Substitutions in a nanobody designed against an ArsR-family regulator

The target was an ArsR-family transcriptional regulator from Actinomycetes.

Target sequence: MSASAGLSPAATRDTQDLAKVLRVIADPVRLQLIALLADAPDQEACVCDLVEGTGLTQPTISHHLKKIHEVGLLDRERRGVWVYYRLRDGAMDAVAQQFSALGRPGA

Starting nanobody (both chains numbered sequentially): QVQLQESGGGLVQAGGSLRLSCAASGNVNPRITFGWYRQAPGKEREFVAGIRPGGTGYADSVKGRFTISRDNAKNTVYLQMNSLKPEDTAVYYCAAWGGRLGGQYWGQGTQVTVSS

Backbone model:
Amino acid sequence: MSASAGLSPAATRDTQDLAKVLRVIADPVRLQLIALLADAPDQEACVCDLVEGTGLTQPTISHHLKKIHEVGLLDRERRGVWVYYRLRDGAMDAVAQQFSALGRPGA
Amino acid sequence: QVQLQESGGGLVQAGGSLRLSCAASGNVNPRITFGWYRQAPGKEREFVAGIRPGGTGYADSVKGRFTISRDNAKNTVYLQMNSLKPEDTAVYYCAAWGGRLGGQYWGQGTQVTVSS
Repeated sequence: MSASAGLSPAATRDTQDLAKVLRVIADPVRLQLIALLADAPDQEACVCDLVEGTGLTQPTISHHLKKIHEVGLLDRERRGVWVYYRLRDGAMDAVAQQFSALGRPGA
Repeated sequence: QVQLQESGGGLVQAGGSLRLSCAASGNVNPRITFGWYRQAPGKEREFVAGIRPGGTGYADSVKGRFTISRDNAKNTVYLQMNSLKPEDTAVYYCAAWGGRLGGQYWGQGTQVTVSS
């Protein structure tokens, strides 16, 4: 957050982008999926494994993964007939850094 | 990056069997997804079979006749083809997805010809 009287367009866009990410991950299922991906080998899993691991339906899992992917936290790849999602390296750390920066004086 | 080399193709009578091999080298690990594709003359390349750590998948046209397997110690994927039909005639390609490093890799193909 800028300390100036007139906030710059860049500072405004940064908070809008962060808010979008935070709104997406403020969901217990989505946090569970992120945690499952983080604990998986190479931080990736196919949709089918996540269905089995959560007991939720495939449309439900796919919906949540799409939302998390849309805000830049996951990579998506089709491998043959399977769709894989991977937690991007450093993605959660980047969100944490942006969040922490809000509580500090302007740069 | 991954290099793939197919072998085991040839001429076989209808009803016969063949076993294709795909030797993988380079940056290979046990979690890589592999697949077999085929392309008949004048047709688009089509999926045949795939294998990943959690299981296998098959095109409907080959279910019950073809079996995909892998030997992680040899970094080799196999396609056992039984009850072959003339419509199985095609160039068979091995494919791999490099996982974390990304990329899709293809072999040069091996010809399978099934005579009536």

All structures and changes in binding were predicted by computer rather than measured at the bench.

1. R52F/W97E gave a large predicted loss. In the starting binder, Arg52 in CDR2 formed a salt bridge with target Asp49 and lay against Cys46, Trp82 and Tyr84, while Trp97 in CDR3 contacted target Arg78, Arg79 and Gly80. The candidate could not be placed reliably on the target, and the effects of the two substitutions could not be separated.

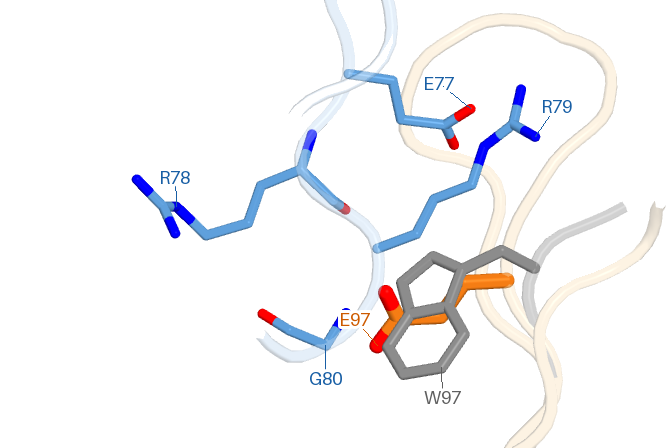
W97E overlaid on the earlier pose near target Glu77, Arg78, Arg79 and Gly80, with the old side chain gray, the new one orange and target residues blue. Dashes in these pictures mark polar contacts in a single prediction; the text follows the consensus of the predictions, so the two can differ.

2. With G50M, predicted affinity fell sharply. Binder Gly50 in CDR2 had only grazed target Trp82, and methionine left no dependable binding mode. A long side chain probably had too little room here.

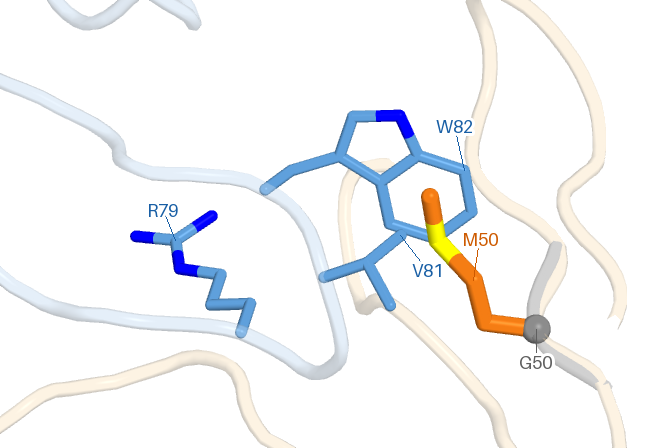
G50M overlaid on the earlier pose, with target Arg79, Val81 and Trp82.

3. G55P/G57D was expected to hurt badly. Both CDR2 glycines had sat just within reach of target Trp82, and the new complex was too uncertain to interpret. Proline may have distorted the loop, or aspartate may have been a poor neighbor for the aromatic ring.

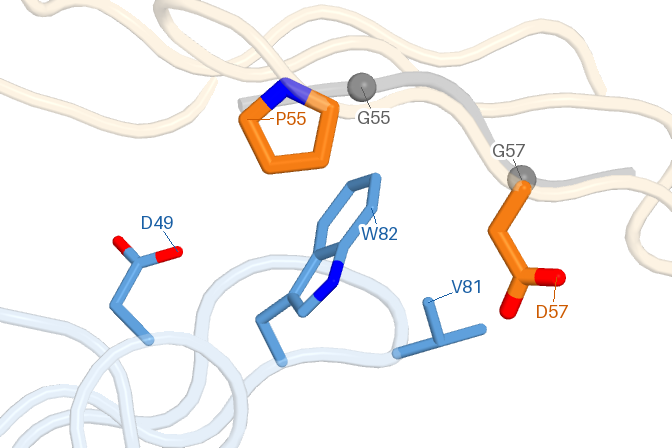
G55P/G57D near target Asp49, Val81 and Trp82.

4. G57S/G99R left predicted affinity about level. Binder Ser57 gained contact with target Trp82. In CDR3, the backbone hydrogen bond from position 99 moved from target Arg86 to Arg79, and the new arginine lay against the similarly charged Arg86. Packing and repulsion may have offset each other. The starting nanobody remained the working design.

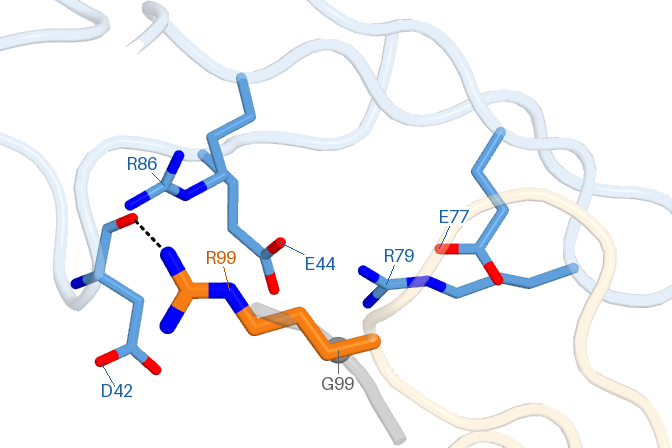
G99R among target Asp42, Glu44, Glu77, Arg79 and Arg86.

5. G55N produced a predicted gain and entered the working design. Binder Asn55 rested against target Trp82, which glycine had hardly reached, and binder Thr33 gained a hydrogen bond to target Tyr84. Fuller engagement of these two aromatic residues was the likely benefit.

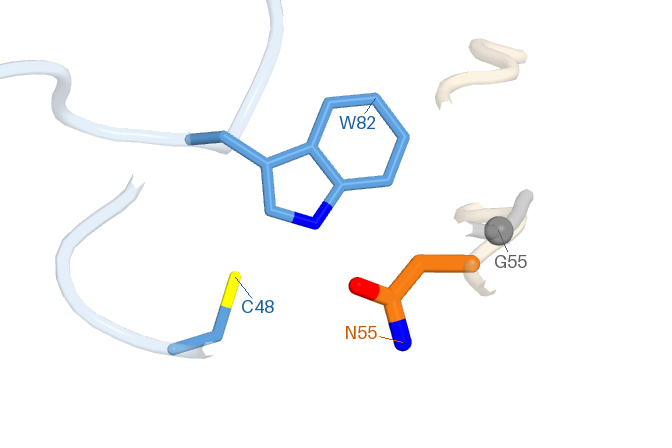
G55N beside target Cys48 and Trp82.

6. W97Y underperformed the working design in silico. Binder Trp97 had covered target Glu77, Arg79 and Gly80. Tyrosine kept the Arg79 contact and hydrogen-bonded to the Gly80 backbone but lost Glu77, suggesting that the broader indole ring was worth more than the added polar bond.

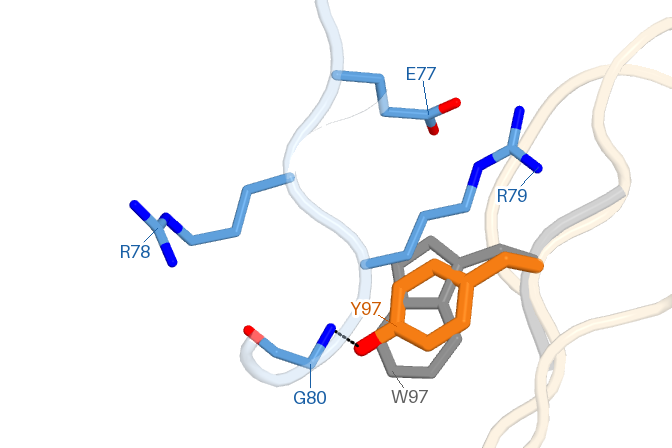
W97Y with target Glu77, Arg78, Arg79 and Gly80.

7. Predicted affinity fell with N55L/G99S. Binder Leu55 retained contact with target Trp82 and also reached Cys48. Binder Ser99 hydrogen-bonded to target Asp42, but glycine's backbone bond to target Arg86 was gone. Either that exchange or the loss of the polar amide at position 55 could have been responsible.

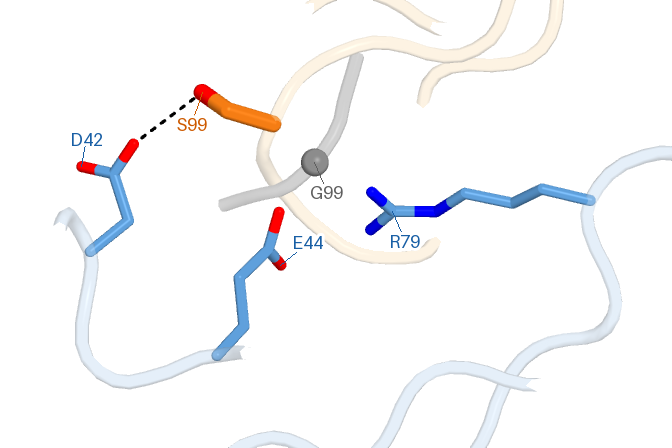
G99S near target Asp42, Glu44 and Arg79.

8. G103R was expected to hurt. Binder Gly103 in CDR3 had brushed target Glu77, and arginine found no lasting partner despite its complementary charge. The contacts offered little explanation for the decline.

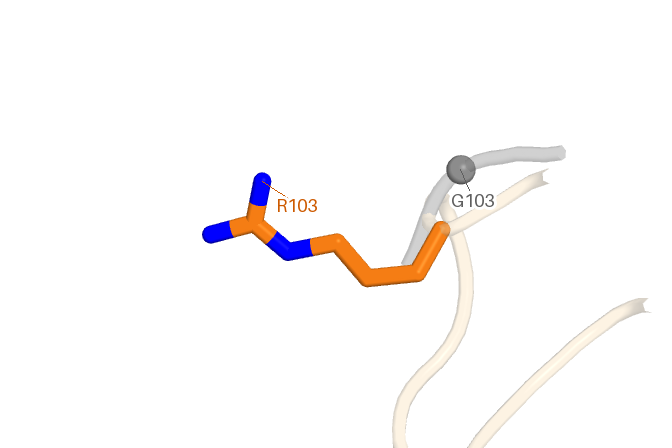
G103R, with no target residue close enough to be drawn.

9. R31W/R52W caused a steep fall in predicted affinity. Binder Arg31 in CDR1 had lain against target Pro41 and paired with Asp42, while binder Arg52 had paired with target Asp49 and hydrogen-bonded to Tyr84. No credible complex emerged, plausibly because bulky, neutral rings could replace neither salt bridge.

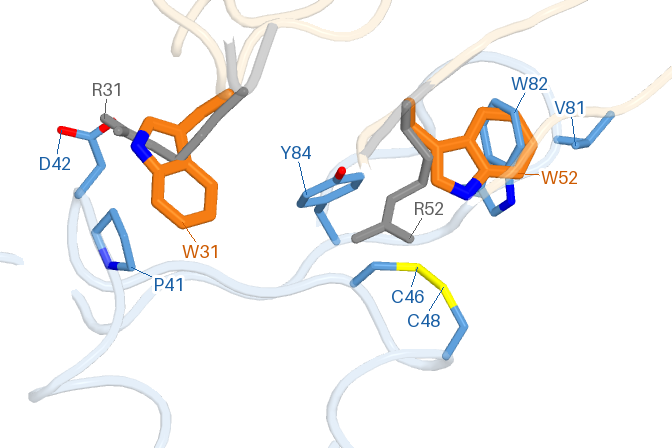
R31W/R52W overlaid on the earlier pose, with target residues including Pro41, Asp42, Cys46, Trp82 and Tyr84.

10. Predicted affinity rose with T33V/G99P, and both substitutions were kept. In CDR1, Val33 replaced threonine's hydrogen bond to target Tyr84 with nonpolar contact and still met Arg79 and Trp82. Binder Pro99 gave up the backbone bond to target Arg86 and settled against Asp42, while binder Arg52 lost its packing against target Tyr84. A more hydrophobic contact or a stiffer CDR3 could have explained the gain.

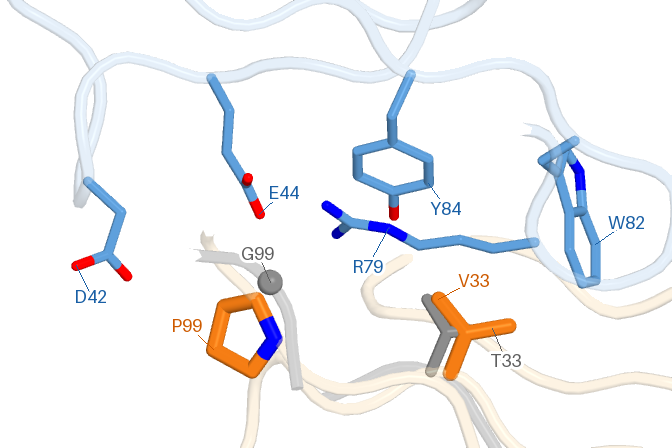
T33V/G99P with target Asp42, Glu44, Arg79, Trp82 and Tyr84.

11. G50T/L101K underperformed by a wide margin in silico. Binder Thr50 pressed against target Gly80 and Trp82, where glycine had made almost no contact, and binder Lys101 lost leucine's contacts with target Asp75 and Glu77. A new salt bridge from binder Arg31 to target Glu44 did not compensate. Crowding at position 50 would fit the G50M result, although lysine may have contributed.

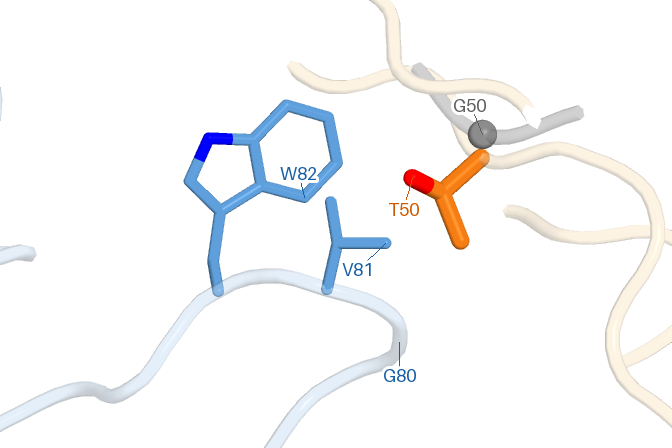
G50T beside target Gly80, Val81 and Trp82.

12. G50V alone brought a large predicted loss. With valine replacing the binder glycine next to target Trp82, no trustworthy arrangement of the chains was found. Even a compact branched side chain appeared too large for this position.

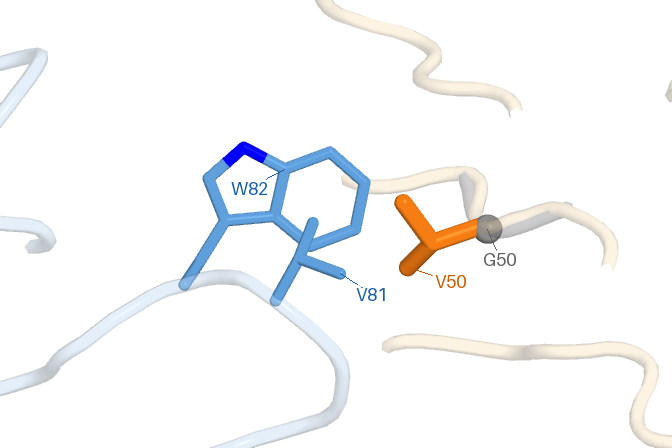
G50V overlaid on the earlier pose, with target Val81 and Trp82.

13. G57A/L101G outperformed the working design in silico and replaced it. The methyl group of binder Ala57 made a firmer contact with target Trp82. Binder Gly101 gave up leucine's packing against target Asp75 and Glu77 and only skimmed Glu77, Arg79 and Arg86. The benefit may have come from covering the tryptophan, freeing CDR3, or both.

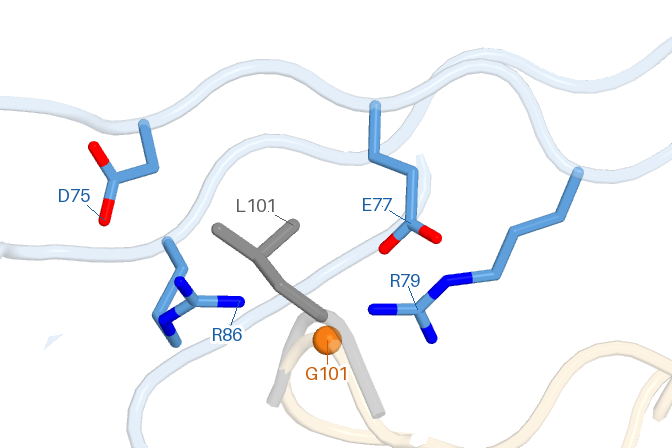
L101G near target Asp75, Glu77, Arg79 and Arg86.

14. R31Q/G50T was expected to hurt severely. Glutamine removed the charge that had paired binder Arg31 with target Asp42, and threonine again added bulk near target Trp82. The binder's placement became unreliable. Given the earlier results at position 50, the loss could not be assigned to Arg31.

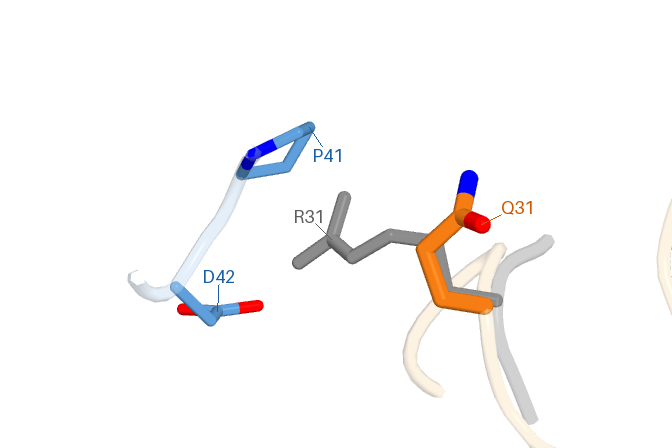
R31Q overlaid on the earlier pose, with target Pro41 and Asp42.

15. Predicted affinity dropped steeply with R52P/R100G. Binder Pro52 touched only target Trp82, losing Cys46, Cys48, the Asp49 salt bridge and the Tyr84 hydrogen bond, and binder Asn55 also came off that tryptophan. Binder Gly100 kept a backbone bond to target Glu44 but lost arginine's contacts with Asp42 and Arg86 and its salt bridge to Asp89.

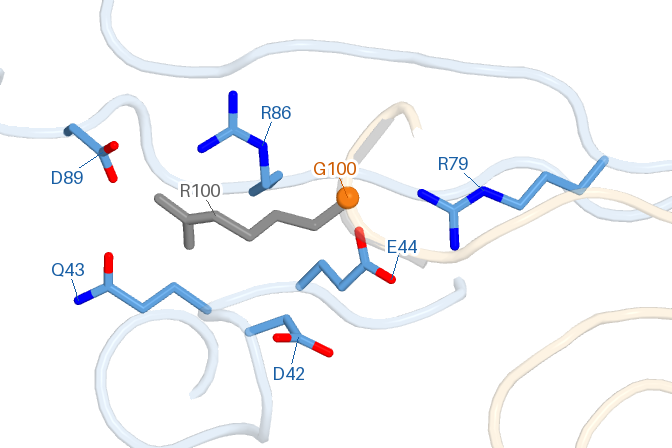
R100G with target Asp42, Gln43, Glu44, Arg79, Arg86 and Asp89.

16. R100G/G101P made little predicted difference and was not retained. Binder Arg100's bonds to target Asp42, Glu44 and Asp89 disappeared, and both new residues made only glancing contacts, but the backbone of binder Gly102 gained a hydrogen bond to target Glu77. Arg100 thus seemed replaceable, pointing to R52P as the likelier cause of the preceding loss.

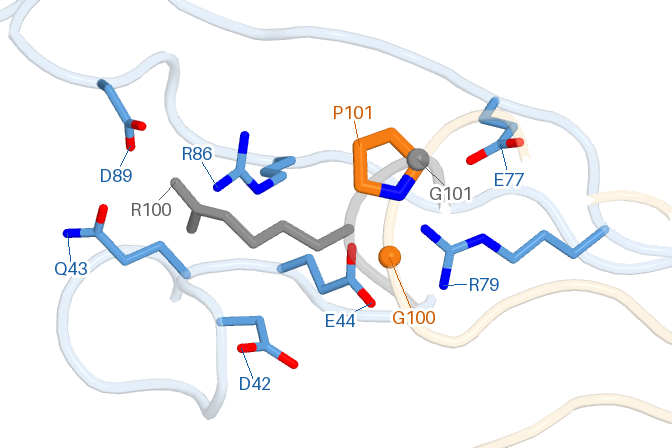
R100G/G101P with target residues including Asp42, Glu44, Glu77 and Asp89.

17. I51L/R52K was roughly neutral in silico, and the working design stood. Binder position 51 stayed marginal to target Trp82. Binder Lys52 lost contact with target Cys48 and the hydrogen bond to Tyr84, yet lay along Cys46, Trp82 and Tyr84 and kept the Asp49 salt bridge. A long, positively charged side chain appeared to be what mattered.

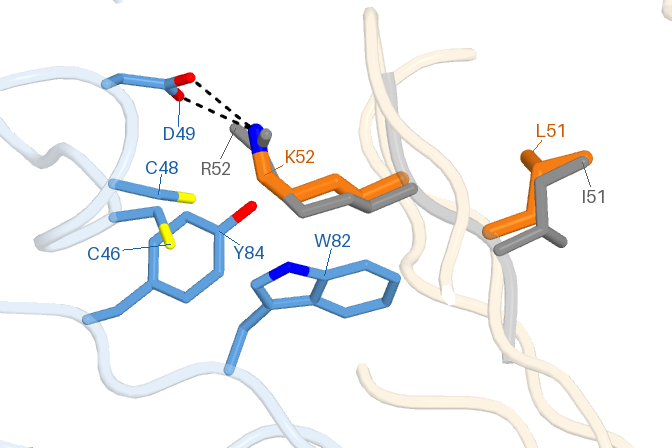
I51L/R52K near target Cys46, Cys48, Asp49, Trp82 and Tyr84.

18. G98P/G103S was expected to help and was carried forward. Binder Pro98, like glycine before it, scarcely reached target Arg79, and binder Ser103 added only a faint contact with target Glu77. Binder Gly102, however, gained a backbone hydrogen bond to that glutamate. The pair probably acted through the shape of CDR3, since the same bond had come without a net gain in candidate 16.

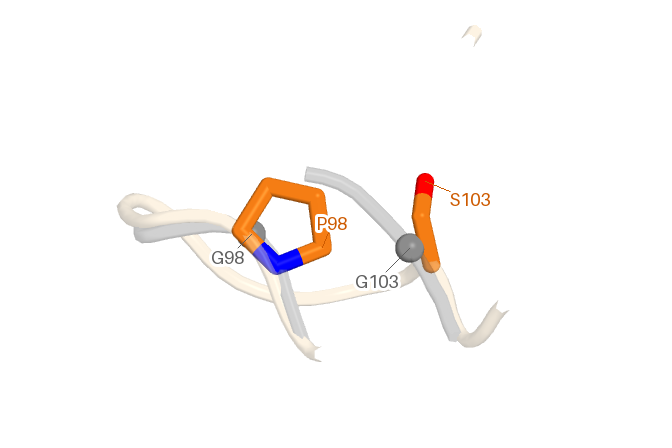
G98P/G103S, with no target residue near enough to be shown.

19. With A57R/S103G, predicted affinity held about steady, and neither substitution was adopted. Binder Arg57 kept alanine's contact with target Trp82 and extended to Val81, while binder Gly102 lost its bond to target Glu77. The two effects may have cancelled.

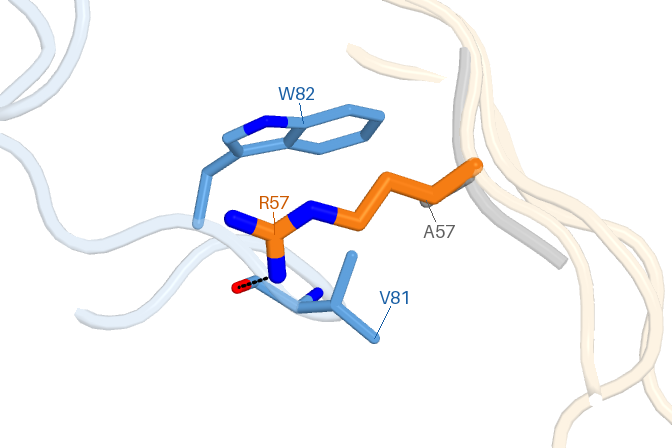
A57R beside target Val81 and Trp82.

Candidate 18 was the best design overall, carrying T33V/G55N/G57A/G98P/G99P/L101G/G103S. It far outperformed the starting nanobody in silico, and its interface was predicted with confidence.

Final sequence: QVQLQESGGGLVQAGGSLRLSCAASGNVNPRIVFGWYRQAPGKEREFVAGIRPGNTAYADSVKGRFTISRDNAKNTVYLQMNSLKPEDTAVYYCAAWPPRGGSQYWGQGTQVTVSS

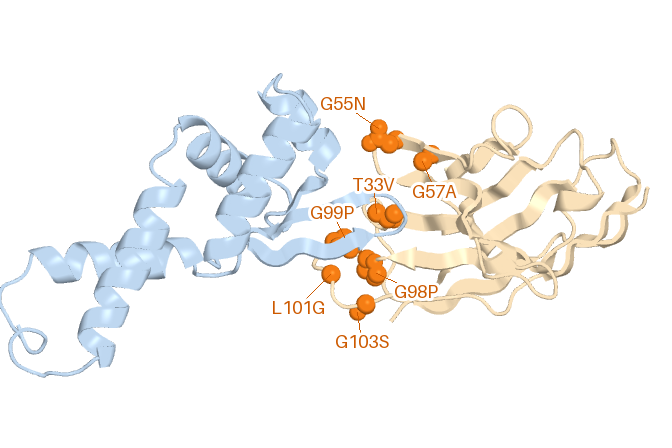
The final complex, with the target pale blue, the binder pale orange and side chains that differ from the start as orange spheres.

The predictions favored a binder that surrounded target Trp82 and its neighbors. Binder Val33, Asn55 and Ala57 supplied modest side chains against the ring, although only Asn55 was tested alone, and framework Phe47 covered target Val81. Binder position 52 called for a long cation, arginine or lysine, that could cross this patch and reach target Asp49. On the flanks, binder Arg31 paired with target Asp42, and binder Trp97, preferred over tyrosine, lay against target Arg79 and Gly80.

In the rest of CDR3, the predictions appeared to favor loop shape over side-chain reach. Pro98, Pro99, Gly101 and Ser103 each arrived as part of a pair, and the final loop used the backbones of Arg100 and Gly102 to bond to target Glu44 and Glu77, respectively. The changes to avoid in the binder were added bulk at Gly50, arginine at position 103 and the G55P/G57D combination, along with loss of the positive charge at position 52, which accompanied a large predicted loss in every pair that included it.